Engineer: The target is a DUF167 domain-containing protein from a Desulfurococcaceae archaeon.

Target sequence: MPLSELRESILRAIRKNLSETGEGVTLIVRVETGSNESYLTIEGDELVFKTRETSESKLNAVLVGFLSRELRIPSSRIDVVYGHRSHIKRLLVRDVGIEDLEGRLLRAIKLI

Starting minibinder: DSERAKEIAELIVKIFKNKSDEELAKIVERGAKALGVSPEFIFQIFEVAKDYEEDKEAFERILKYLGGRKDKLLELLKKEAQ

The two are predicted to dock like this:
């Protein structure tokens, strides 16, 4: 596979989960509980957060905290805006451009 | 450590400067096979390495996923940079 096609494939998969808004960028993440470790990855075209956490009531806080640390964005700028009781969540990341967030996600996801 | 991460990043930058896209794609595939990881992961290492001087922590974090295989990556990059 040409290198340019590999780059486009990865960035396209990330971008499919992002949408620009007037306040920043929304991010769609599917959560999987009870994993042996916590990390963000891509499965197909989905961003997937795998977490050791098993408590449904803690998932939103755990996800926001994880994203804040890994993306280096204050947690006060990250909110779950849809899917509070669902494993498929939409988050708003305020005051960031979509290309900037794309790059932060590329650095944060576990592709191994 | 930071010295090893810096050495790896410098080799990657050198490879990017001296190799065609076709050669780079083959290097990515060979690296993935040799290290037992996905080509996407090797590509990620290469992309983040280009910004090493601007964000050393991002690159060091990605290398951490390799664990002890960092030494094998360094050896492979030395061969590819020749």
């Amino acid at each position: 596979m040409p290198l340019s096609e590999l780059r486009e494939s990865i960035l396209r998969a990330i971008r499919k989960n992002l949408s620009e808004t007037g306040e920043g960028v929304t991010l769609i993440v599917r959560v999987e509980t009870g994993s042996n470790e916590s990390y963000l990855t891509i499965e197909g075209d989905e961003l997937v957060f795998k977490t050791r956490e098993t408590s449904e009531s803690k998932l939103n806080a755990v996800l926001v905290g994880f994203l804040s640390r890994e993306l280096r964005i204050p947690s006060s700028r990250i909110d779950v805006v849809y899917g509070h009781r669902s494993h498929i969540k939409r988050l708003l990341v305020r005051d960031v451009g979509i290309e900037d967030l794309e790059g932060r996600l590329l650095r944060a996801i576990k592709l191994i | 450590d930071s010295e090893r991460a810096k050495e790896i990043a410098e080799l990657i930058v050198k490879i990017f400067k001296n190799k065609s896209d076709e050669e780079l794609a083959k290097i990515v595939e060979r690296g993935a096979k040799a290290l037992g990881v996905s080509p996407e992961f090797i590509f990620q290492i290469f992309e983040v390495a280009k910004d090493y001087e601007e964000d050393k922590e991002a690159f060091e974090r990605i290398l951490k996923y390799l664990g002890g295989r960092k030494d094998k990556l360094l050896e492979l990059l030395k061969k590819e940079a020749q």

Analyst: Every structure and outcome here is a model's prediction, not an experimental measurement.

Engineer: Would one expect the F43V variant to bind less well than the starting design?

Analyst: No, better binding is predicted, and it becomes the parent sequence. In binder helix 3, Phe43 lies against the target's Leu3, Leu6, Arg7 and Ile10. Valine keeps all but Leu3, while binder Asp21 gains contact with target Pro2 and Leu3, including a hydrogen bond to the Leu3 backbone. The smaller hydrophobic side chain may let the target's N-terminus settle closer.

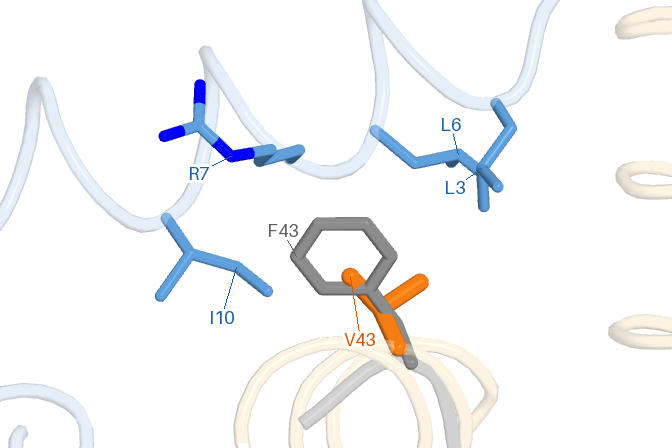
F43V beside target Leu3, Leu6, Arg7 and Ile10, with the old side chain gray, the new one orange and target residues blue. In every panel, a dashed line is a polar contact in that particular model; only those that persist from model to model count as bonds in the text.

Engineer: Does F41Y bring about stronger predicted binding than the parent sequence's?

Analyst: No, predicted binding is about the same, so Phe41 stays. Either ring reaches from helix 3 to the target's Leu111 and Ile112, and the added hydroxyl seems to offer those nonpolar side chains little.

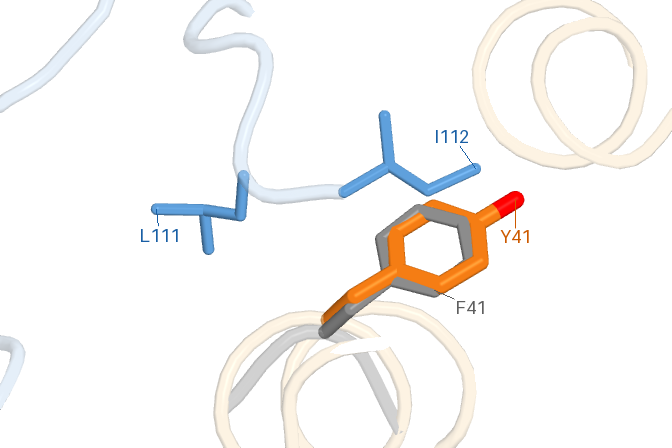
F41Y with target Leu111 and Ile112.

Engineer: In the model, do D21A, Q44S, I62L and L66M together tighten or loosen the complex?

Analyst: They loosen the modelled complex greatly, leaving no reliable placement for the binder. Alanine cannot make Asp21's side-chain hydrogen bond, and serine is probably too short to replace binder Gln44, which bonds to the target backbone at Leu106 and Ile109. Binder Ile62 and Leu66, in helix 4, only graze the target beforehand, but no single swap can be blamed.

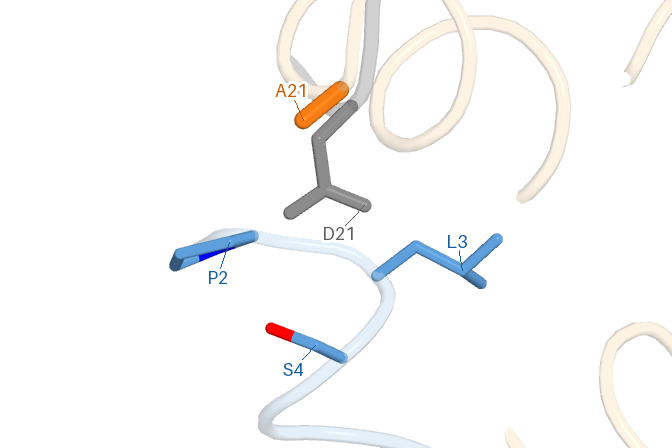
D21A overlaid on the parent's pose, with target Pro2, Leu3 and Ser4.

Engineer: Would one expect D21M alone to weaken binding?

Analyst: Yes, weaker binding is predicted. At this helix 2 position, methionine still touches target Leu3 but loses the hydrogen bond to its backbone and the contact with target Pro2. Binder Phe16 also parts from Leu3. A short polar side chain apparently suits this exposed backbone better than a long, greasy one.

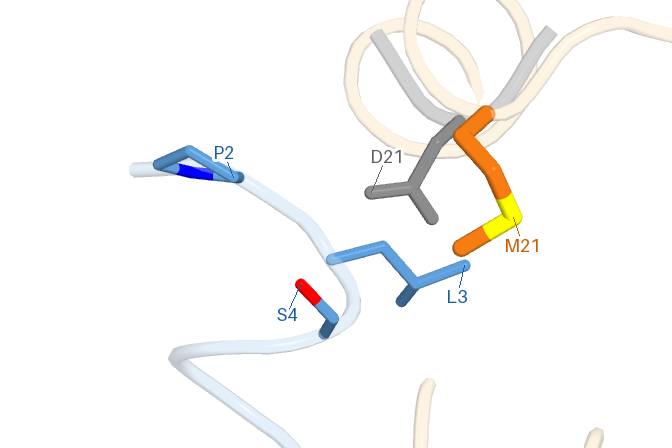
D21M with target Pro2, Leu3 and Ser4.

Engineer: Does combining D21N, L24R, V37W and V48E strengthen computed binding?

Analyst: No, predicted binding weakens sharply, and the bound arrangement becomes uncertain. In the parent sequence, Leu24, Val37 and Val48 rest against target Leu3, Ile112 and Arg107, respectively. The swaps bring charge or bulk to those contacts and remove Asp21's charge, any of which could contribute.

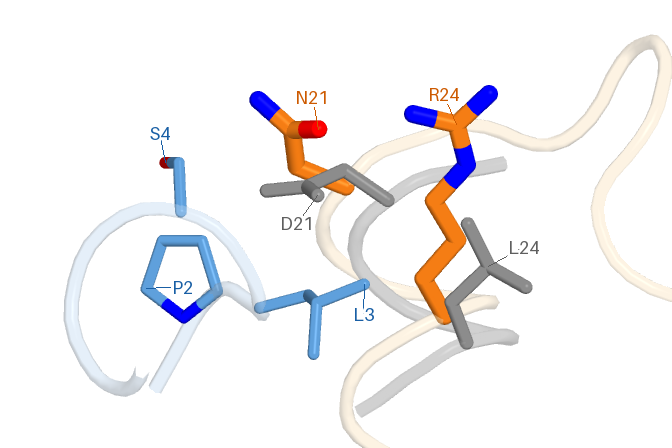
D21N and L24R overlaid on the parent's pose, with target Pro2, Leu3 and Ser4.

Engineer: Do I12A, V43F, Y65E and R69K tighten or loosen the modelled complex?

Analyst: They loosen it in the model. With Phe43 back, binder Asp21 loses target Pro2 and its bond to the Leu3 backbone, consistent with crowding by the ring. In helix 4, Tyr65 touches target Lys110 and Ile112, whereas glutamate keeps only Ile112. The binder's new Ala12 and Lys69 make no lasting target contact. Each swap's share is unresolved.

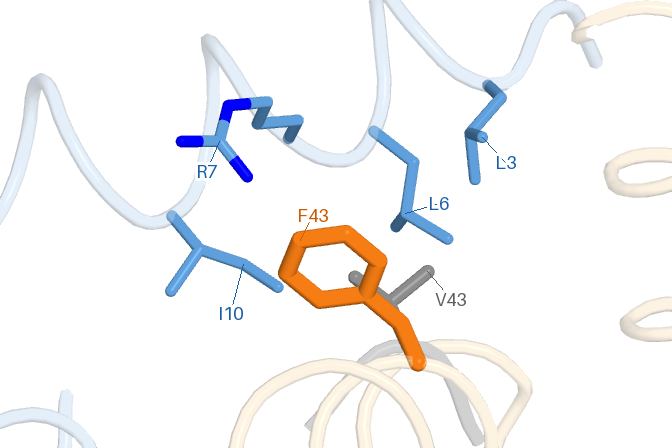
V43F with target Leu3, Leu6, Arg7 and Ile10.

Engineer: Would one expect poorer binding from E57Q?

Analyst: No, comparable binding is expected, and the parent sequence stays. Glu57 in helix 4 forms a salt bridge with target Arg72. Glutamine replaces it with a hydrogen bond, suggesting that a neutral polar partner is enough there.

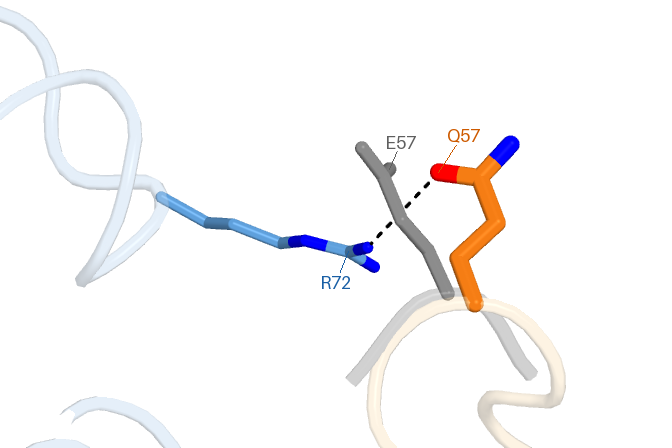
E57Q with target Arg72.

Engineer: Do F41V and Q44L bring about stronger predicted binding?

Analyst: No, computed binding is far weaker, with no dependable docked structure. Both swaps sit in helix 3, facing the target's C-terminal stretch. Valine offers less surface than Phe41 to target Leu111 and Ile112, and leucine cannot reproduce Gln44's hydrogen bonds to the target backbone. Either loss, or both, may be responsible.

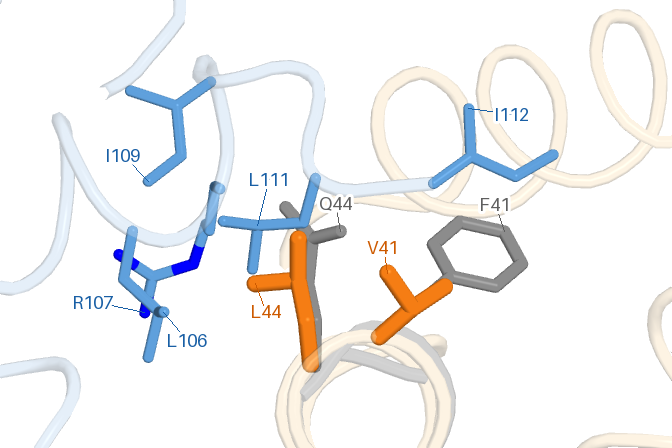
Q44L and F41V overlaid on the parent's pose, with target Leu106, Arg107, Ile109, Leu111 and Ile112.

Engineer: Does V43A tighten or loosen the predicted complex?

Analyst: Neither; modelled binding is about unchanged, so Val43 stays. Alanine keeps target Leu6 but gives up Arg7 and Ile10, and binder Asp21 loses its hold on the target's N-terminus. New contacts may compensate: binder Pro39 and Glu40 meet target Leu6, and binder Phe46 meets target Leu3.

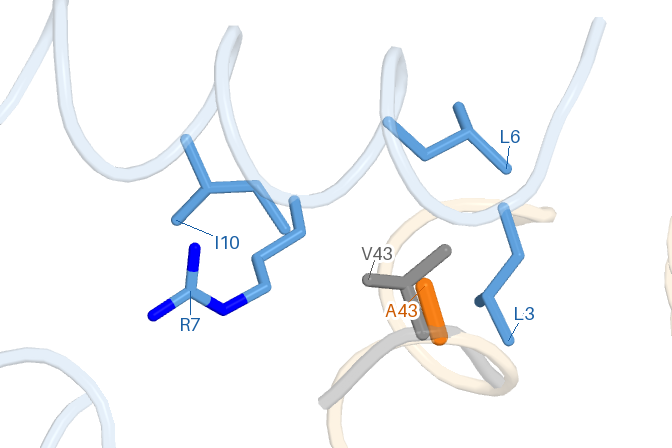
V43A with target Leu3, Leu6, Arg7 and Ile10.

Engineer: Would one expect the A25G variant to bind less well than the parent sequence?

Analyst: No, one would expect far better binding, and the swap is carried forward. Ala25 in helix 2 presses against target Pro2 and Leu3, while glycine only brushes that region. Its neighbours engage instead: binder Val28 reaches target Leu6, binder Val43 reaches target Leu3, and binder Asp21 shifts its packing from target Leu3 to Ser4. Glycine usually costs helix stability, but here removing a methyl group seems to allow a closer fit.

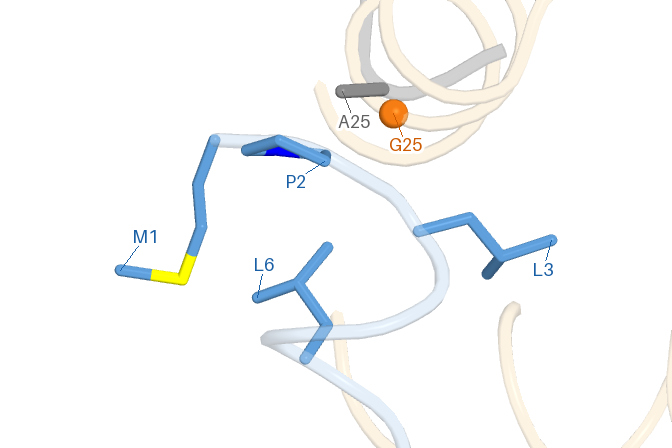
A25G with target Met1, Pro2, Leu3 and Leu6.

Engineer: Does the set I12A, G25A, V43F and Y65E give stronger computed binding?

Analyst: No, predicted binding falls steeply. Binder Asp21 loses target Pro2 and a backbone-to-backbone hydrogen bond with Leu3, and binder Phe16 loses Leu3 too. Binder Glu65 keeps tyrosine's partners, and Ala12 has no steady target contact. Restored bulk at positions 25 and 43 is a plausible cause, though this variant does not isolate it.

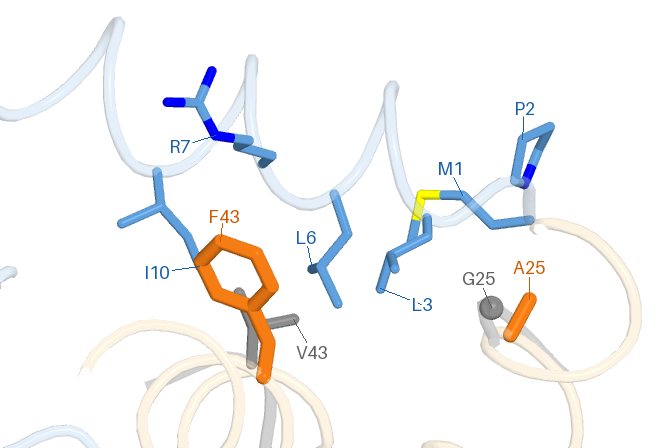
V43F and G25A with target Met1, Pro2, Leu3, Leu6, Arg7 and Ile10.

Engineer: In the model, does L24Q tighten or loosen the complex?

Analyst: Neither; the modelled complex holds about as well, and the parent sequence stays. Both side chains lean from helix 2 onto target Leu3, so glutamine's methylene groups may supply all the nonpolar surface needed.

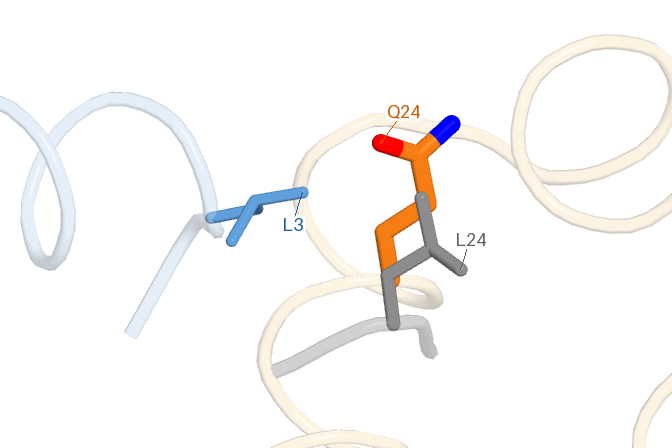
L24Q with target Leu3.

Engineer: Is the variant pairing L24Q with Y65N expected to bind less well?

Analyst: No, better binding is predicted, and both swaps join the parent sequence. Gln24 still touches target Leu3, while Asn65 keeps target Lys110 and releases Ile112. Ser38, in a binder loop, moves its hydrogen bond from the backbone of target Leu111 to that of Ile112, and binder Glu57 loses its salt bridge. Since L24Q alone is neutral, Y65N probably drives the gain, perhaps by giving the target's tail room to settle.

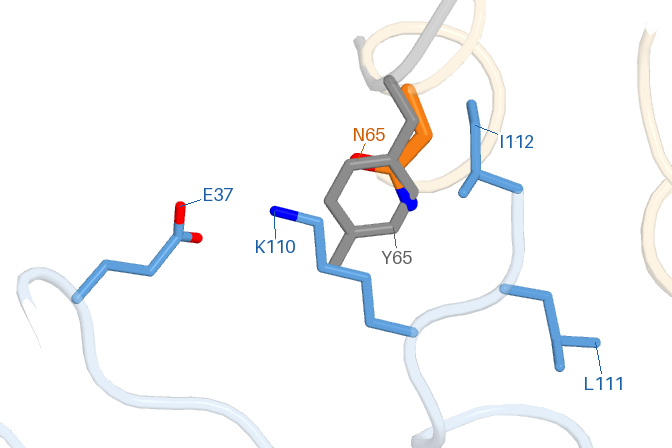
Y65N with target Glu37, Lys110, Leu111 and Ile112.

Engineer: Do D1S, E40A, E47I and D55V bring about stronger modelled binding?

Analyst: Yes, stronger binding is predicted, and all four are kept. In helix 3, Ile47 gives up glutamate's salt bridge to target Arg7 but still lies against Arg7 and Leu106, while Ala40 only skims target Ile10, which glutamate contacts more fully. Loop residue Val55 trades aspartate's salt bridge with target Arg72 for contact with target Arg107. Binder Glu57 regains Arg72, binder Asp51 loses its bridge to Arg107, and position 1 stays off the interface. Nonpolar contact along the arginines' carbon stems may help, but the credit belongs to the group.

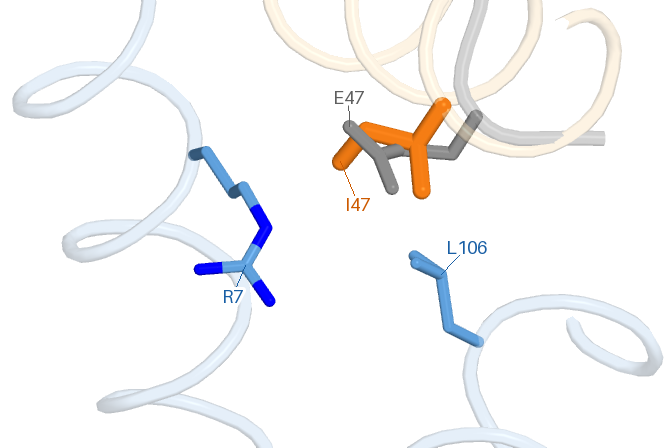
E47I with target Arg7 and Leu106.

Engineer: Does E22L tighten or loosen the modelled complex?

Analyst: Neither; computed binding is much the same, so Glu22 stays. Both residues touch target Pro2 from helix 2, and extra hydrophobicity brings no evident benefit there.

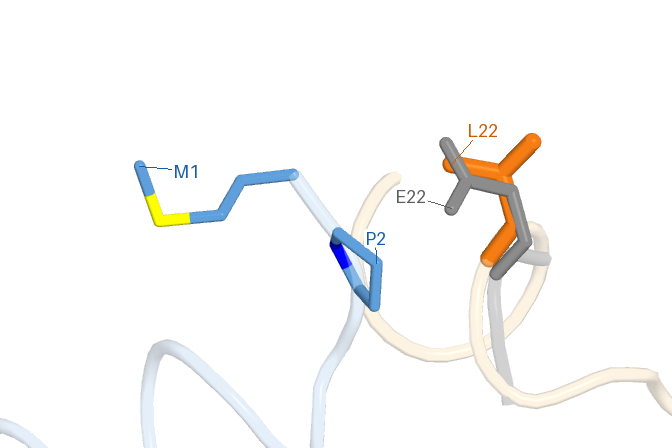
E22L with target Met1 and Pro2.

Engineer: Would one expect a variant with D21I, K26V, V37I and A40E to bind less well?

Analyst: Yes, much weaker binding is predicted, and no trustworthy binding geometry emerges. In the parent sequence, Asp21 hydrogen-bonds to the backbone of target Leu3 and Ser4 and to the Ser4 side chain, which isoleucine's side chain cannot do. Binder Lys26, Val37 and Ala40 have only glancing contacts, so D21I is the likeliest cause, though the other swaps may contribute.

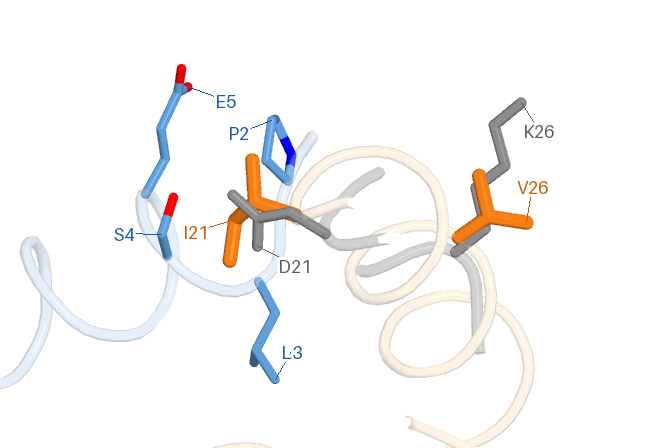
D21I and K26V overlaid on the parent's pose, with target Pro2, Leu3, Ser4 and Glu5.

Engineer: Which design comes out best overall?

Analyst: The one carrying D1S, L24Q, A25G, E40A, F43V, E47I, D55V and Y65N. It is predicted to bind far better than the start, with a confidently modelled interface.

Final sequence: SSERAKEIAELIVKIFKNKSDEEQGKIVERGAKALGVSPAFIVQIFIVAKDYEEVKEAFERILKNLGGRKDKLLELLKKEAQ

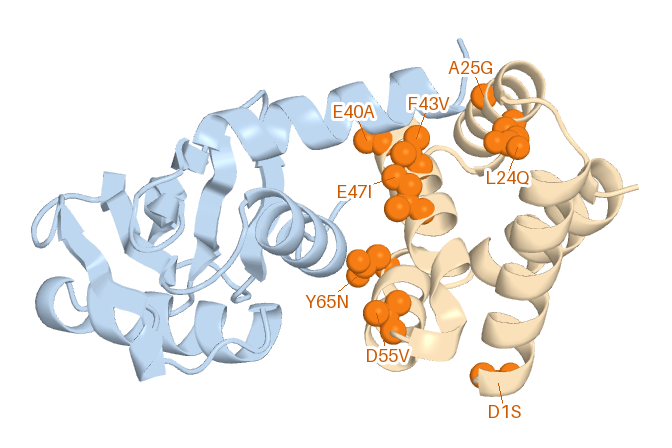
The whole final complex, with the target pale blue, the binder pale orange and side chains that differ from the start as orange spheres.

Engineer: What does this target want from a binder?

Analyst: The predictions favor a close fit to both ends of the target chain. At the N-terminal end, they favor binder Asp21 for hydrogen bonds to target Leu3 and Ser4, glycine at 25 for room, and a modest hydrophobic residue such as valine at 43. Binder Phe16, Gln24 and Val28 complete the packing around target Leu3 and Leu6.

At the C-terminal end, the modelled interface uses an aromatic ring at binder position 41 against target Leu111 and Ile112, with binder Gln44 and Ser38 bonding to the target backbone. Asparagine appears preferable to tyrosine at 65. Binder Ile47 and Val55 offer nonpolar surfaces to target arginines, though their support comes only from a combined variant, and position 57 accepts glutamate or glutamine.

The predictions disfavor restoring bulk at 25 or phenylalanine at 43, putting a hydrophobic residue at 21, and combinations that strip Gln44 of its hydrogen bonds.